# Reading a minibinder's interface with the Prp31 Nop domain

The surface covered by this binder was mostly helical, with exposed alanine, leucine and valine side chains among lysines, arginines and several acidic residues. It belonged to the Nop domain of Prp31, a U4/U6 small nuclear ribonucleoprotein from Xenopus laevis. The binder, 75 residues long, lay against it mainly through its third and fourth helices.

Target sequence: IAPNLSIIVGASTAAKIMGIAGGLTNLSKMPACNVMLLGAQRKTLTGFSSTSVLPHTGYIYHSEIVQSLPSDLHRKAARLVSAKCTLASRVDSFHENPEGKIGYDLKEEIERKFDKWQE

Starting binder sequence: PSKEDVRKIAKIMEKYYDPKLVKKAQDAAIKYFEAGGSIDLEIRLIRAAEKEGDDDDGIIIAMLANDLIILAEQQ

Folding the sequences together gives this model.
Amino acid sequence: IAPNLSIIVGASTAAKIMGIAGGLTNLSKMPACNVMLLGAQRKTLTGFSSTSVLPHTGYIYHSEIVQSLPSDLHRKAARLVSAKCTLASRVDSFHENPEGKIGYDLKEEIERKFDKWQE
Amino acid sequence: PSKEDVRKIAKIMEKYYDPKLVKKAQDAAIKYFEAGGSIDLEIRLIRAAEKEGDDDDGIIIAMLANDLIILAEQQ
Repeated sequence: IAPNLSIIVGASTAAKIMGIAGGLTNLSKMPACNVMLLGAQRKTLTGFSSTSVLPHTGYIYHSEIVQSLPSDLHRKAARLVSAKCTLASRVDSFHENPEGKIGYDLKEEIERKFDKWQE
Repeated sequence: PSKEDVRKIAKIMEKYYDPKLVKKAQDAAIKYFEAGGSIDLEIRLIRAAEKEGDDDDGIIIAMLANDLIILAEQQ
């Protein structure tokens, strides 16, 4: 149902973020900073923190594409992946690129940045 | 959605992001609406906006540009 989004983060993570957002259309209307926080634990569950949301708890943060990197790069990777997911979800919501061409292009861009970060 | 809505939202974003990056994102979002707005144009403008900055700055510019389009459409 969301081919470009699923190519970037995998079908499991795509289903989770679409589910919590209330569907693909609702997800496509969310700014990237909100998409990054989907699935994040509330501060009260941990009992402390200088922020209202834990930095290590969102569905995208725990996705395989982000977790494939060393831990010191996970926050930067989650931001990049979330931004690409926002664009991909808009493409999917317009029913564009059902073959996933844009999704593959965006994933390749992500992977090139990951490689550059690890040089 | 209009250029005025984009400018209004961009002023709010300047409270949280470097104004130089917000300005570049604002320019991309305005081009989107001026050209009539299509998904093909959005893809092209967002990918071009990412190139306006190095690494992290480019990611932020592209993110803000797409967020501006999304939020302005909801006005």

Every structure was predicted, and every binding outcome was computed from those structures rather than measured. Each trial modified the best design so far and was compared with it. Residues belong to the binder unless identified as the target's.

## Trial 1: R to N at position 47, E to Q at position 73, Q to D at position 74

These mutations greatly reduced predicted binding. R47 and E73 had formed salt bridges with target E109 and R90, respectively, which neutral amides could not reproduce. Position 74 also lost its hydrogen bond to the backbone of target K29. Any of these losses could have contributed.

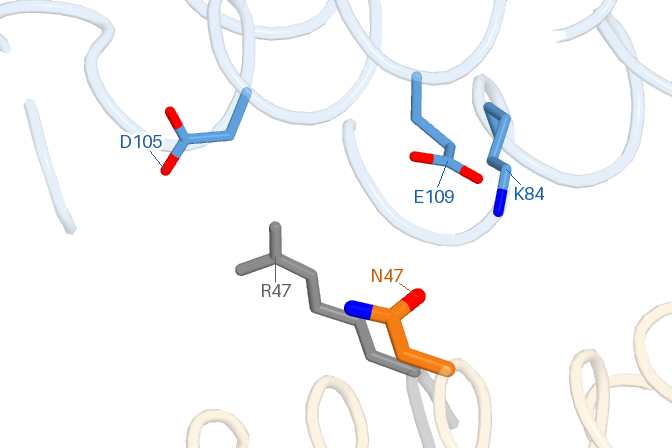
R to N at position 47, with the old side chain gray, the new one orange, and target K84, D105 and E109 blue. Throughout, dashed lines are the polar contacts of just the one model drawn; some don't hold up in repeat predictions, and the text doesn't count them.

## Trial 2: M to D at position 63

Predicted binding was sharply reduced by this single mutation. Methionine had rested against target A32 and A83, whereas aspartate paired with target R79. The new salt bridge apparently could not repay the cost of replacing nonpolar packing with a charge.

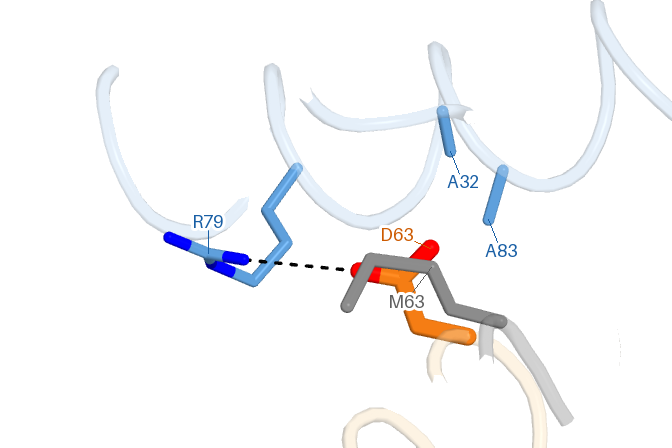
M to D at position 63, with target A32, R79 and A83.

## Trial 3: D to M at position 55, D to W at position 56

The pair reduced predicted binding severely. D55, in a loop, had made a salt bridge with target K76 and a hydrogen bond to target W117, while D56 lay against the same lysine. Removing both acids probably suited that basic patch poorly, although no reliable bound arrangement emerged to inspect.

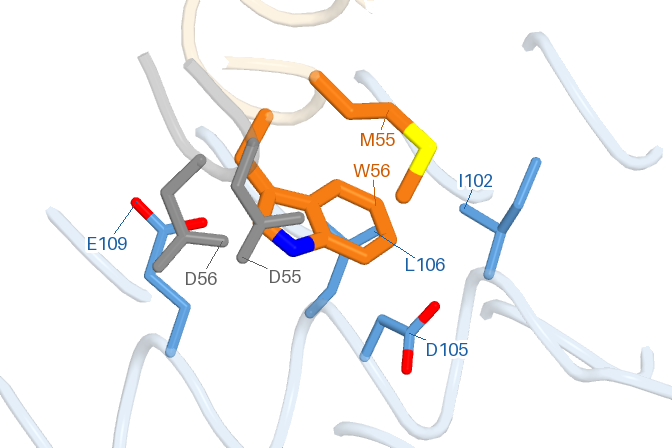
D to M at position 55 and D to W at position 56, with the old binder overlaid on the new pose, beside target I102, D105, L106 and E109.

## Trial 4: I to V at position 43, D to P at position 54

Predicted binding improved, and both mutations were carried forward. The smaller valine kept contact with target I102 but left target V91. Elsewhere, R47 gained packing against target L106, and D55 lost its hydrogen bond. Position 54 had no consistent target contact before or after, though proline may have stiffened its loop. Neither mutation could be credited alone.

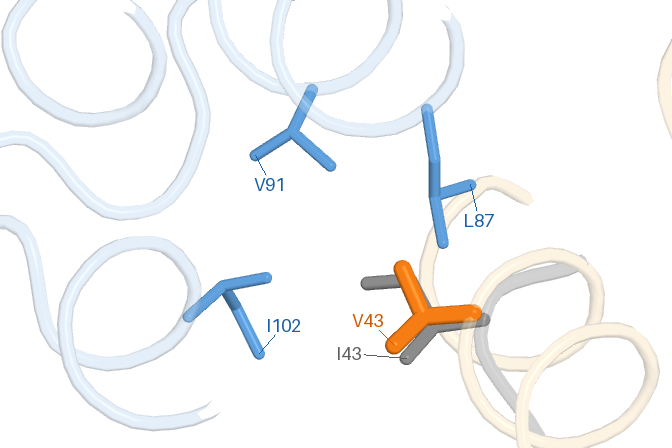
I to V at position 43, with target L87, V91 and I102.

## Trial 5: R to A at position 47, N to A at position 66, Q to N at position 74

Together, these strongly reduced predicted binding and left the binder's placement uncertain. R47 had bridged to target D105 and E109, Q74 had hydrogen-bonded to the target backbone, and N66 had only grazed the surface. Shorter side chains plausibly fell out of reach.

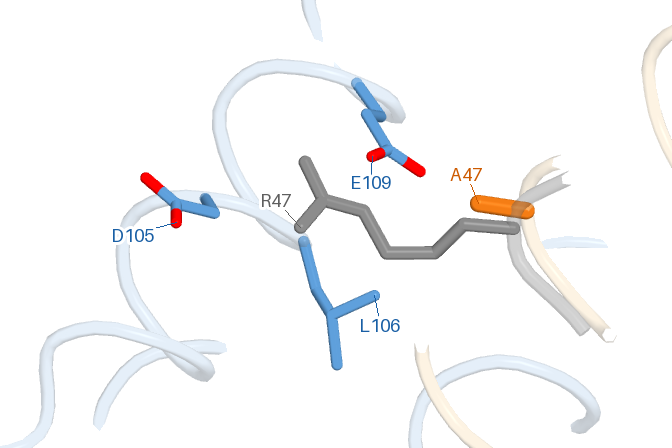
R to A at position 47, with target D105, L106 and E109.

## Trial 6: I to N at position 39, E to D at position 42, V to Y at position 43

Predicted binding was greatly reduced, with no dependable model of the complex. I39 had nestled among target R90, V91, F94 and E96, E42 had paired with target R90, and V43 had touched target I102. Added polarity, shorter reach and extra bulk, respectively, were all possible causes.

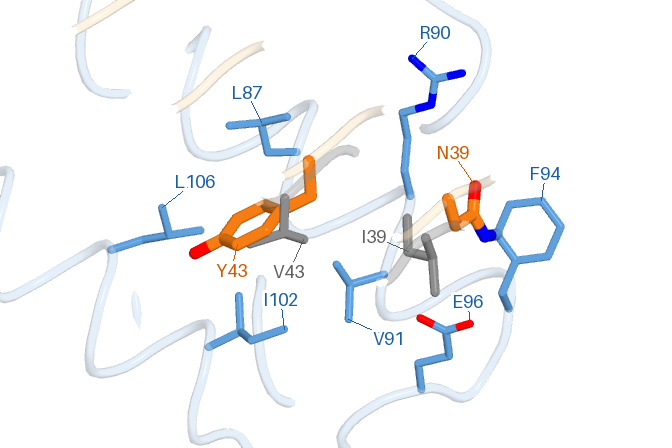
I to N at position 39 and V to Y at position 43, with target R90, V91, F94 and I102.

## Trial 7: E to L at position 52

This mutation slightly improved predicted binding and joined the best design so far. Neither side chain consistently touched the target, so contacts did not explain the gain.

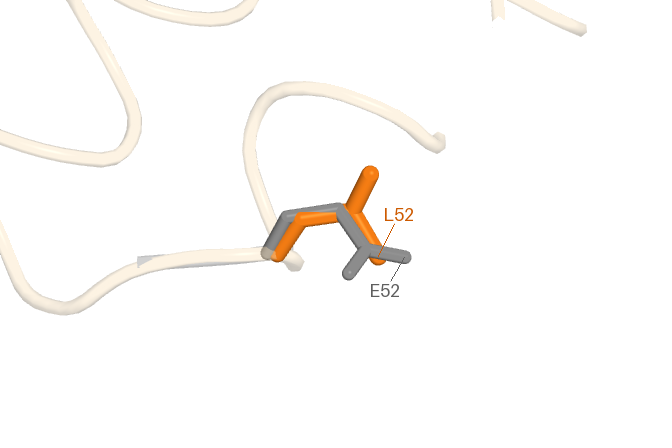
E to L at position 52, with no target residue near enough to draw.

## Trial 8: R to G at position 47, E to S at position 50, M to D at position 63

The combination sharply reduced predicted binding, and the binder could not be placed reliably. It removed the charges that paired R47 with target D105 and E109, and E50 with target K84 and K113. It also included aspartate at position 63, already costly alone, so the importance of those bridges remained unresolved.

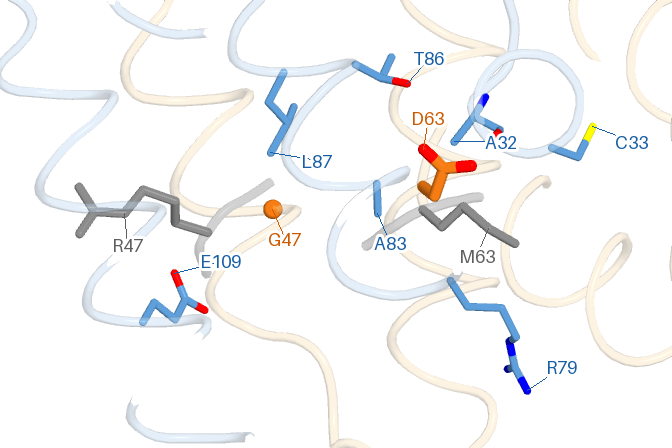
M to D at position 63 and R to G at position 47, with target A32, R79, A83 and E109.

## Trial 9: I to Q at position 69, I to W at position 70, Q to W at position 74

Predicted binding was heavily reduced. I69 had only brushed target R90, but I70 had fitted against target K29, M30 and R90, near the backbone hydrogen bond made by Q74. Two tryptophans may have overcrowded this area, though the resulting pose was too uncertain to tell.

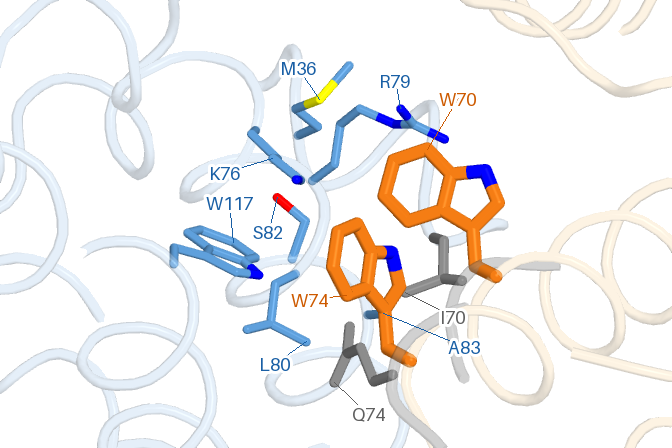
I to W at position 70 and Q to W at position 74, with the old binder overlaid on the new pose, beside target M36, R79, L80 and W117.

## Trial 10: D to F at position 55, E to W at position 73

These aromatic replacements greatly reduced predicted binding. F55 leaned on target K116 instead of bonding with target K76 and W117, while W73 scarcely met target R90, formerly a salt-bridge partner. D56 took over the interactions of D55, which suggested, without proving, that the loss at position 73 mattered.

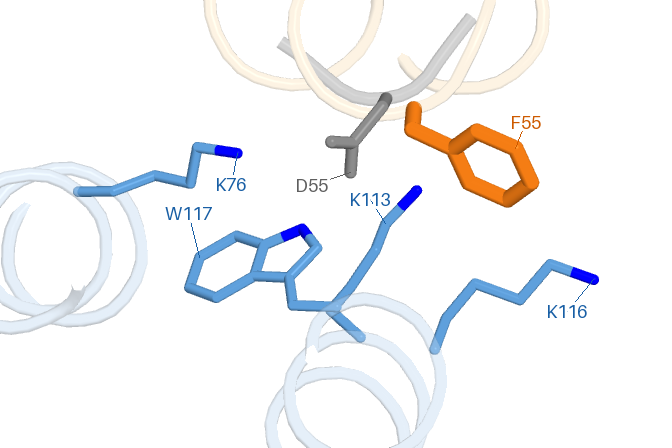
D to F at position 55, with target K76, K113, K116 and W117.

## Trial 11: I to G at position 39, I to V at position 70

Predicted binding was severely reduced, and no trustworthy pose remained. Both isoleucines had packed against target R90 and its surroundings, one from each contacting helix. Trimming them probably weakened that packing, and glycine may also have loosened the third helix.

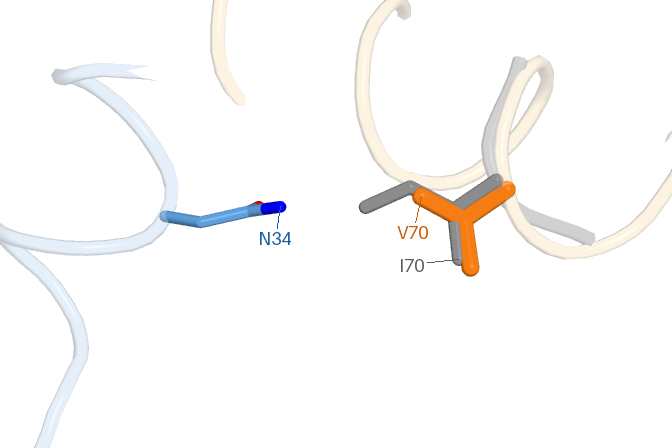
I to V at position 70, with the old binder overlaid on the new pose, beside target N34.

## Trial 12: I to L at position 39, D to V at position 55

This pair strongly reduced predicted binding and left the new contacts uncertain. Leucine branches differently from isoleucine and may have fitted less well beside target V91 and F94. Valine, meanwhile, could not reproduce the polar bonds from D55 to target K76 and W117.

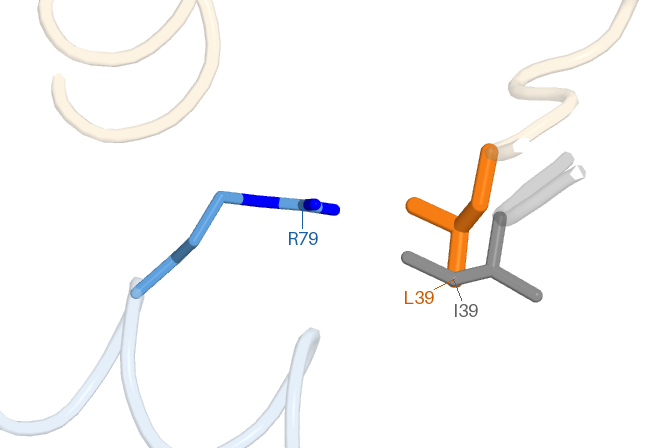
I to L at position 39, with the old binder overlaid on the new pose, beside target R79.

## Trial 13: R to H at position 47

Histidine reduced predicted binding by a large margin. It touched and hydrogen-bonded to target E109, but lost arginine's salt bridges and its packing against target L106. A shorter, mostly neutral ring seemed a poor match for this acidic patch.

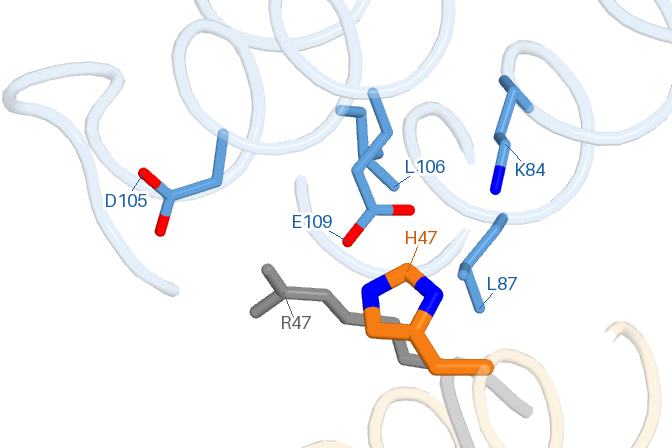
R to H at position 47, with target D105, L106 and E109.

## Trial 14: R to G at position 47

Predicted binding was reduced, though less than with histidine. Glycine retained none of arginine's contacts with target D105, L106 and E109, supporting the value of a long, positive side chain. The contacts did not clearly explain why histidine fared worse.

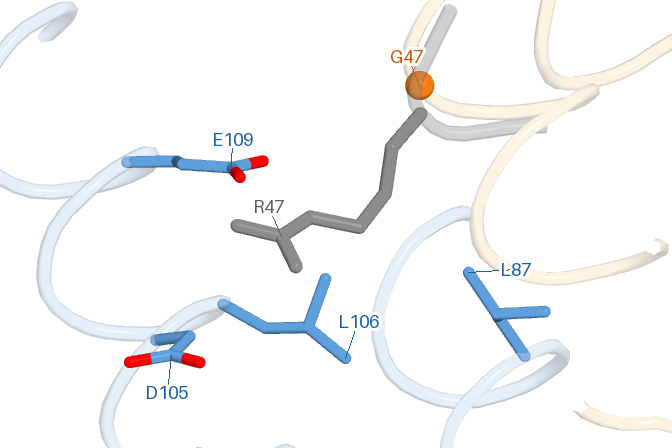
R to G at position 47, with target L87, D105, L106 and E109.

## Trial 15: R to D at position 44, R to S at position 47, N to A at position 66

These mutations greatly reduced predicted binding, leaving no reliable docking arrangement. R44 had lacked consistent target contacts, and those of N66 were marginal. Given the single mutations at position 47, losing that arginine was a likely contributor.

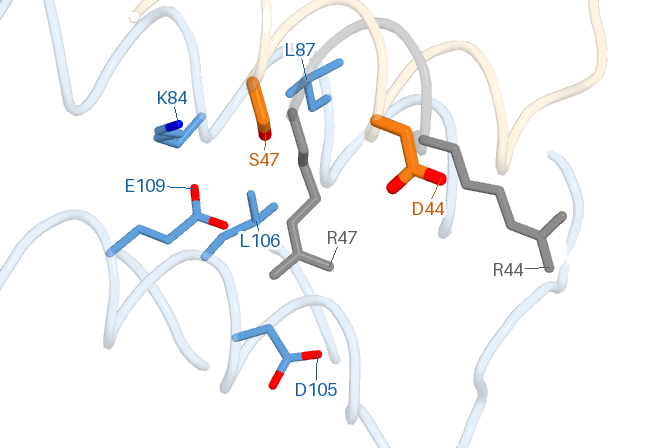
R to D at position 44 and R to S at position 47, with target D105, L106 and E109.

## Trial 16: I to E at position 30, G to A at position 53, N to Q at position 66

Predicted binding was reduced. The longer Q66 settled against target T86 and L87, but E42, R47 and M63 lost interactions with target L87, D105 and A83, respectively. Positions 30 and 53 made no lasting target contact, although their mutations could have affected the fold.

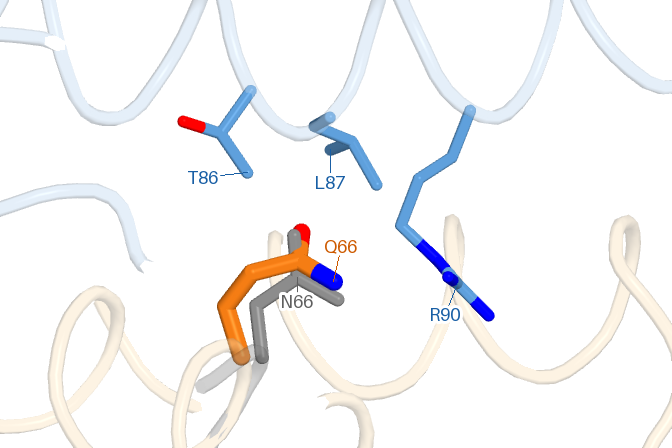
N to Q at position 66, with target T86, L87 and R90.

## Trial 17: K to R at position 8, I to V at position 46, A to E at position 48

Predicted binding improved slightly, and all three mutations were kept. V46 preserved contact with target L87, positions 8 and 48 had no regular target partners, and E42 lost some packing. These contacts offered no clear reason for the gain.

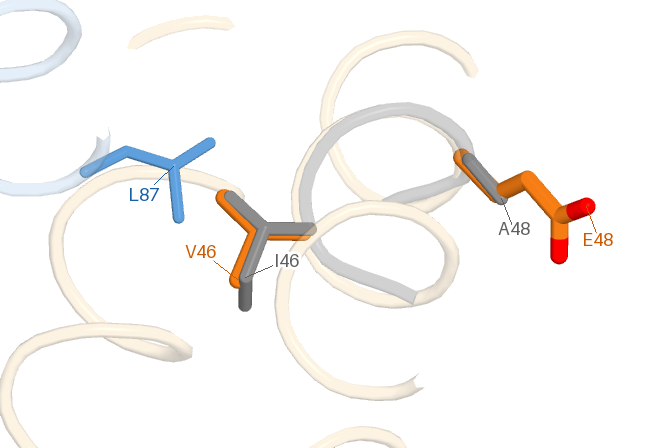
I to V at position 46 and A to E at position 48, with target L87.

## Trial 18: V to Y at position 43, I to Q at position 70

The two mutations sharply reduced predicted binding, and no convincing pose emerged. V43 had sat against target L87 and I102, where tyrosine may have been too large. Polar glutamine may also have been a poor substitute for isoleucine against target K29, M30 and R90.

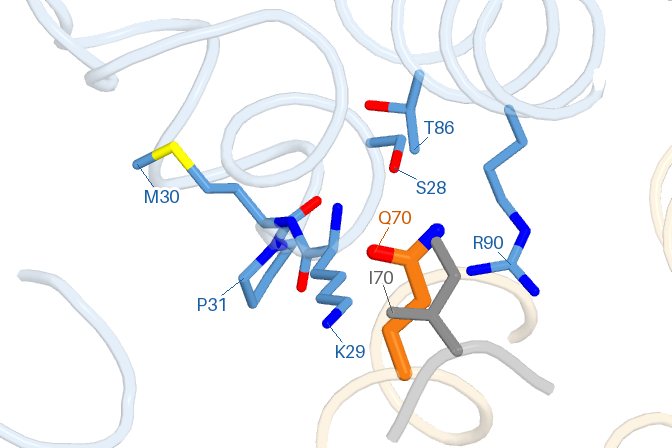
I to Q at position 70, with target K29, M30, P31 and R90.

## Trial 19: E to S at position 50

Predicted binding was essentially unchanged, and the mutation was not kept. Serine gave up salt bridges with target K84 and K113, but also removed a negative charge close to target E109. Lost attraction and relieved repulsion may have roughly cancelled.

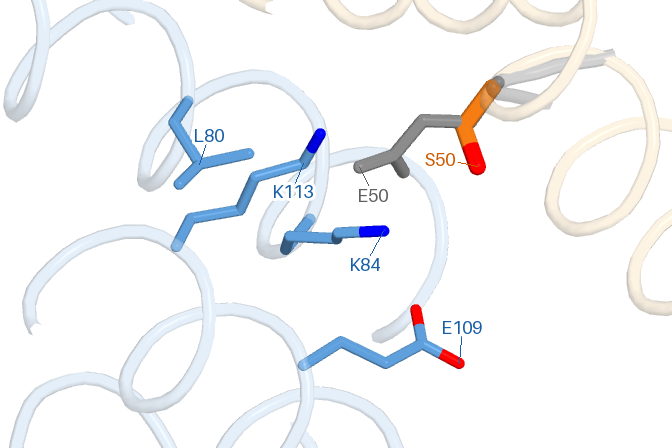
E to S at position 50, with target L80, K84, E109 and K113.

## The resulting design

The overall best came from trial 17, with predicted binding greatly improved over the start. It carried K to R at position 8, I to V at positions 43 and 46, A to E at position 48, E to L at position 52, and D to P at position 54.

Final binder sequence: PSKEDVRRIAKIMEKYYDPKLVKKAQDAAIKYFEAGGSIDLEVRLVREAEKLGPDDDGIIIAMLANDLIILAEQQ

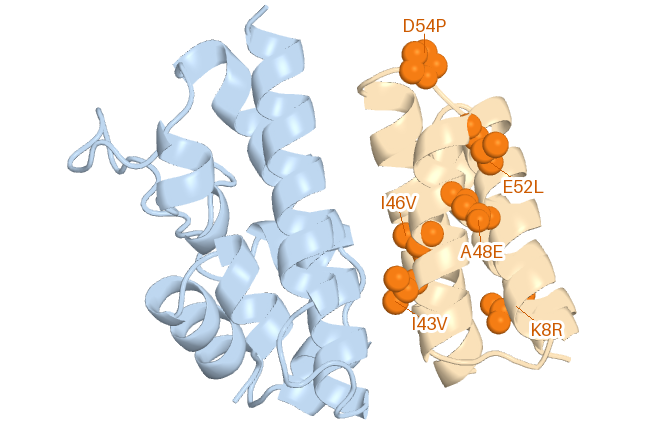
The final complex, with the target pale blue, the binder pale orange, and side chains that differ from the start as orange spheres.

## What this target wants from a binder

The clearest evidence came from single mutations. The predictions favored nonpolar methionine at position 63, against target A32 and A83, and long, positive arginine at position 47, beside target L106 and E109.

Combined mutations gave more tentative support to isoleucines at positions 39 and 70, compact nonpolar residues at 43 and 46, glutamates at 42 and 73 around target R90, and glutamine at 74 reaching the backbone of target K29. Aspartates at 55 and 56 also appeared worth retaining, although D55 was not among the final contacts.

The predictions disfavored an acid at position 63, shorter uncharged residues at 47, and combinations that introduced bulky aromatics into the interface. They rewarded salt bridges selectively: those at position 50 were dispensable, and one gained at position 63 did not make up for lost nonpolar packing.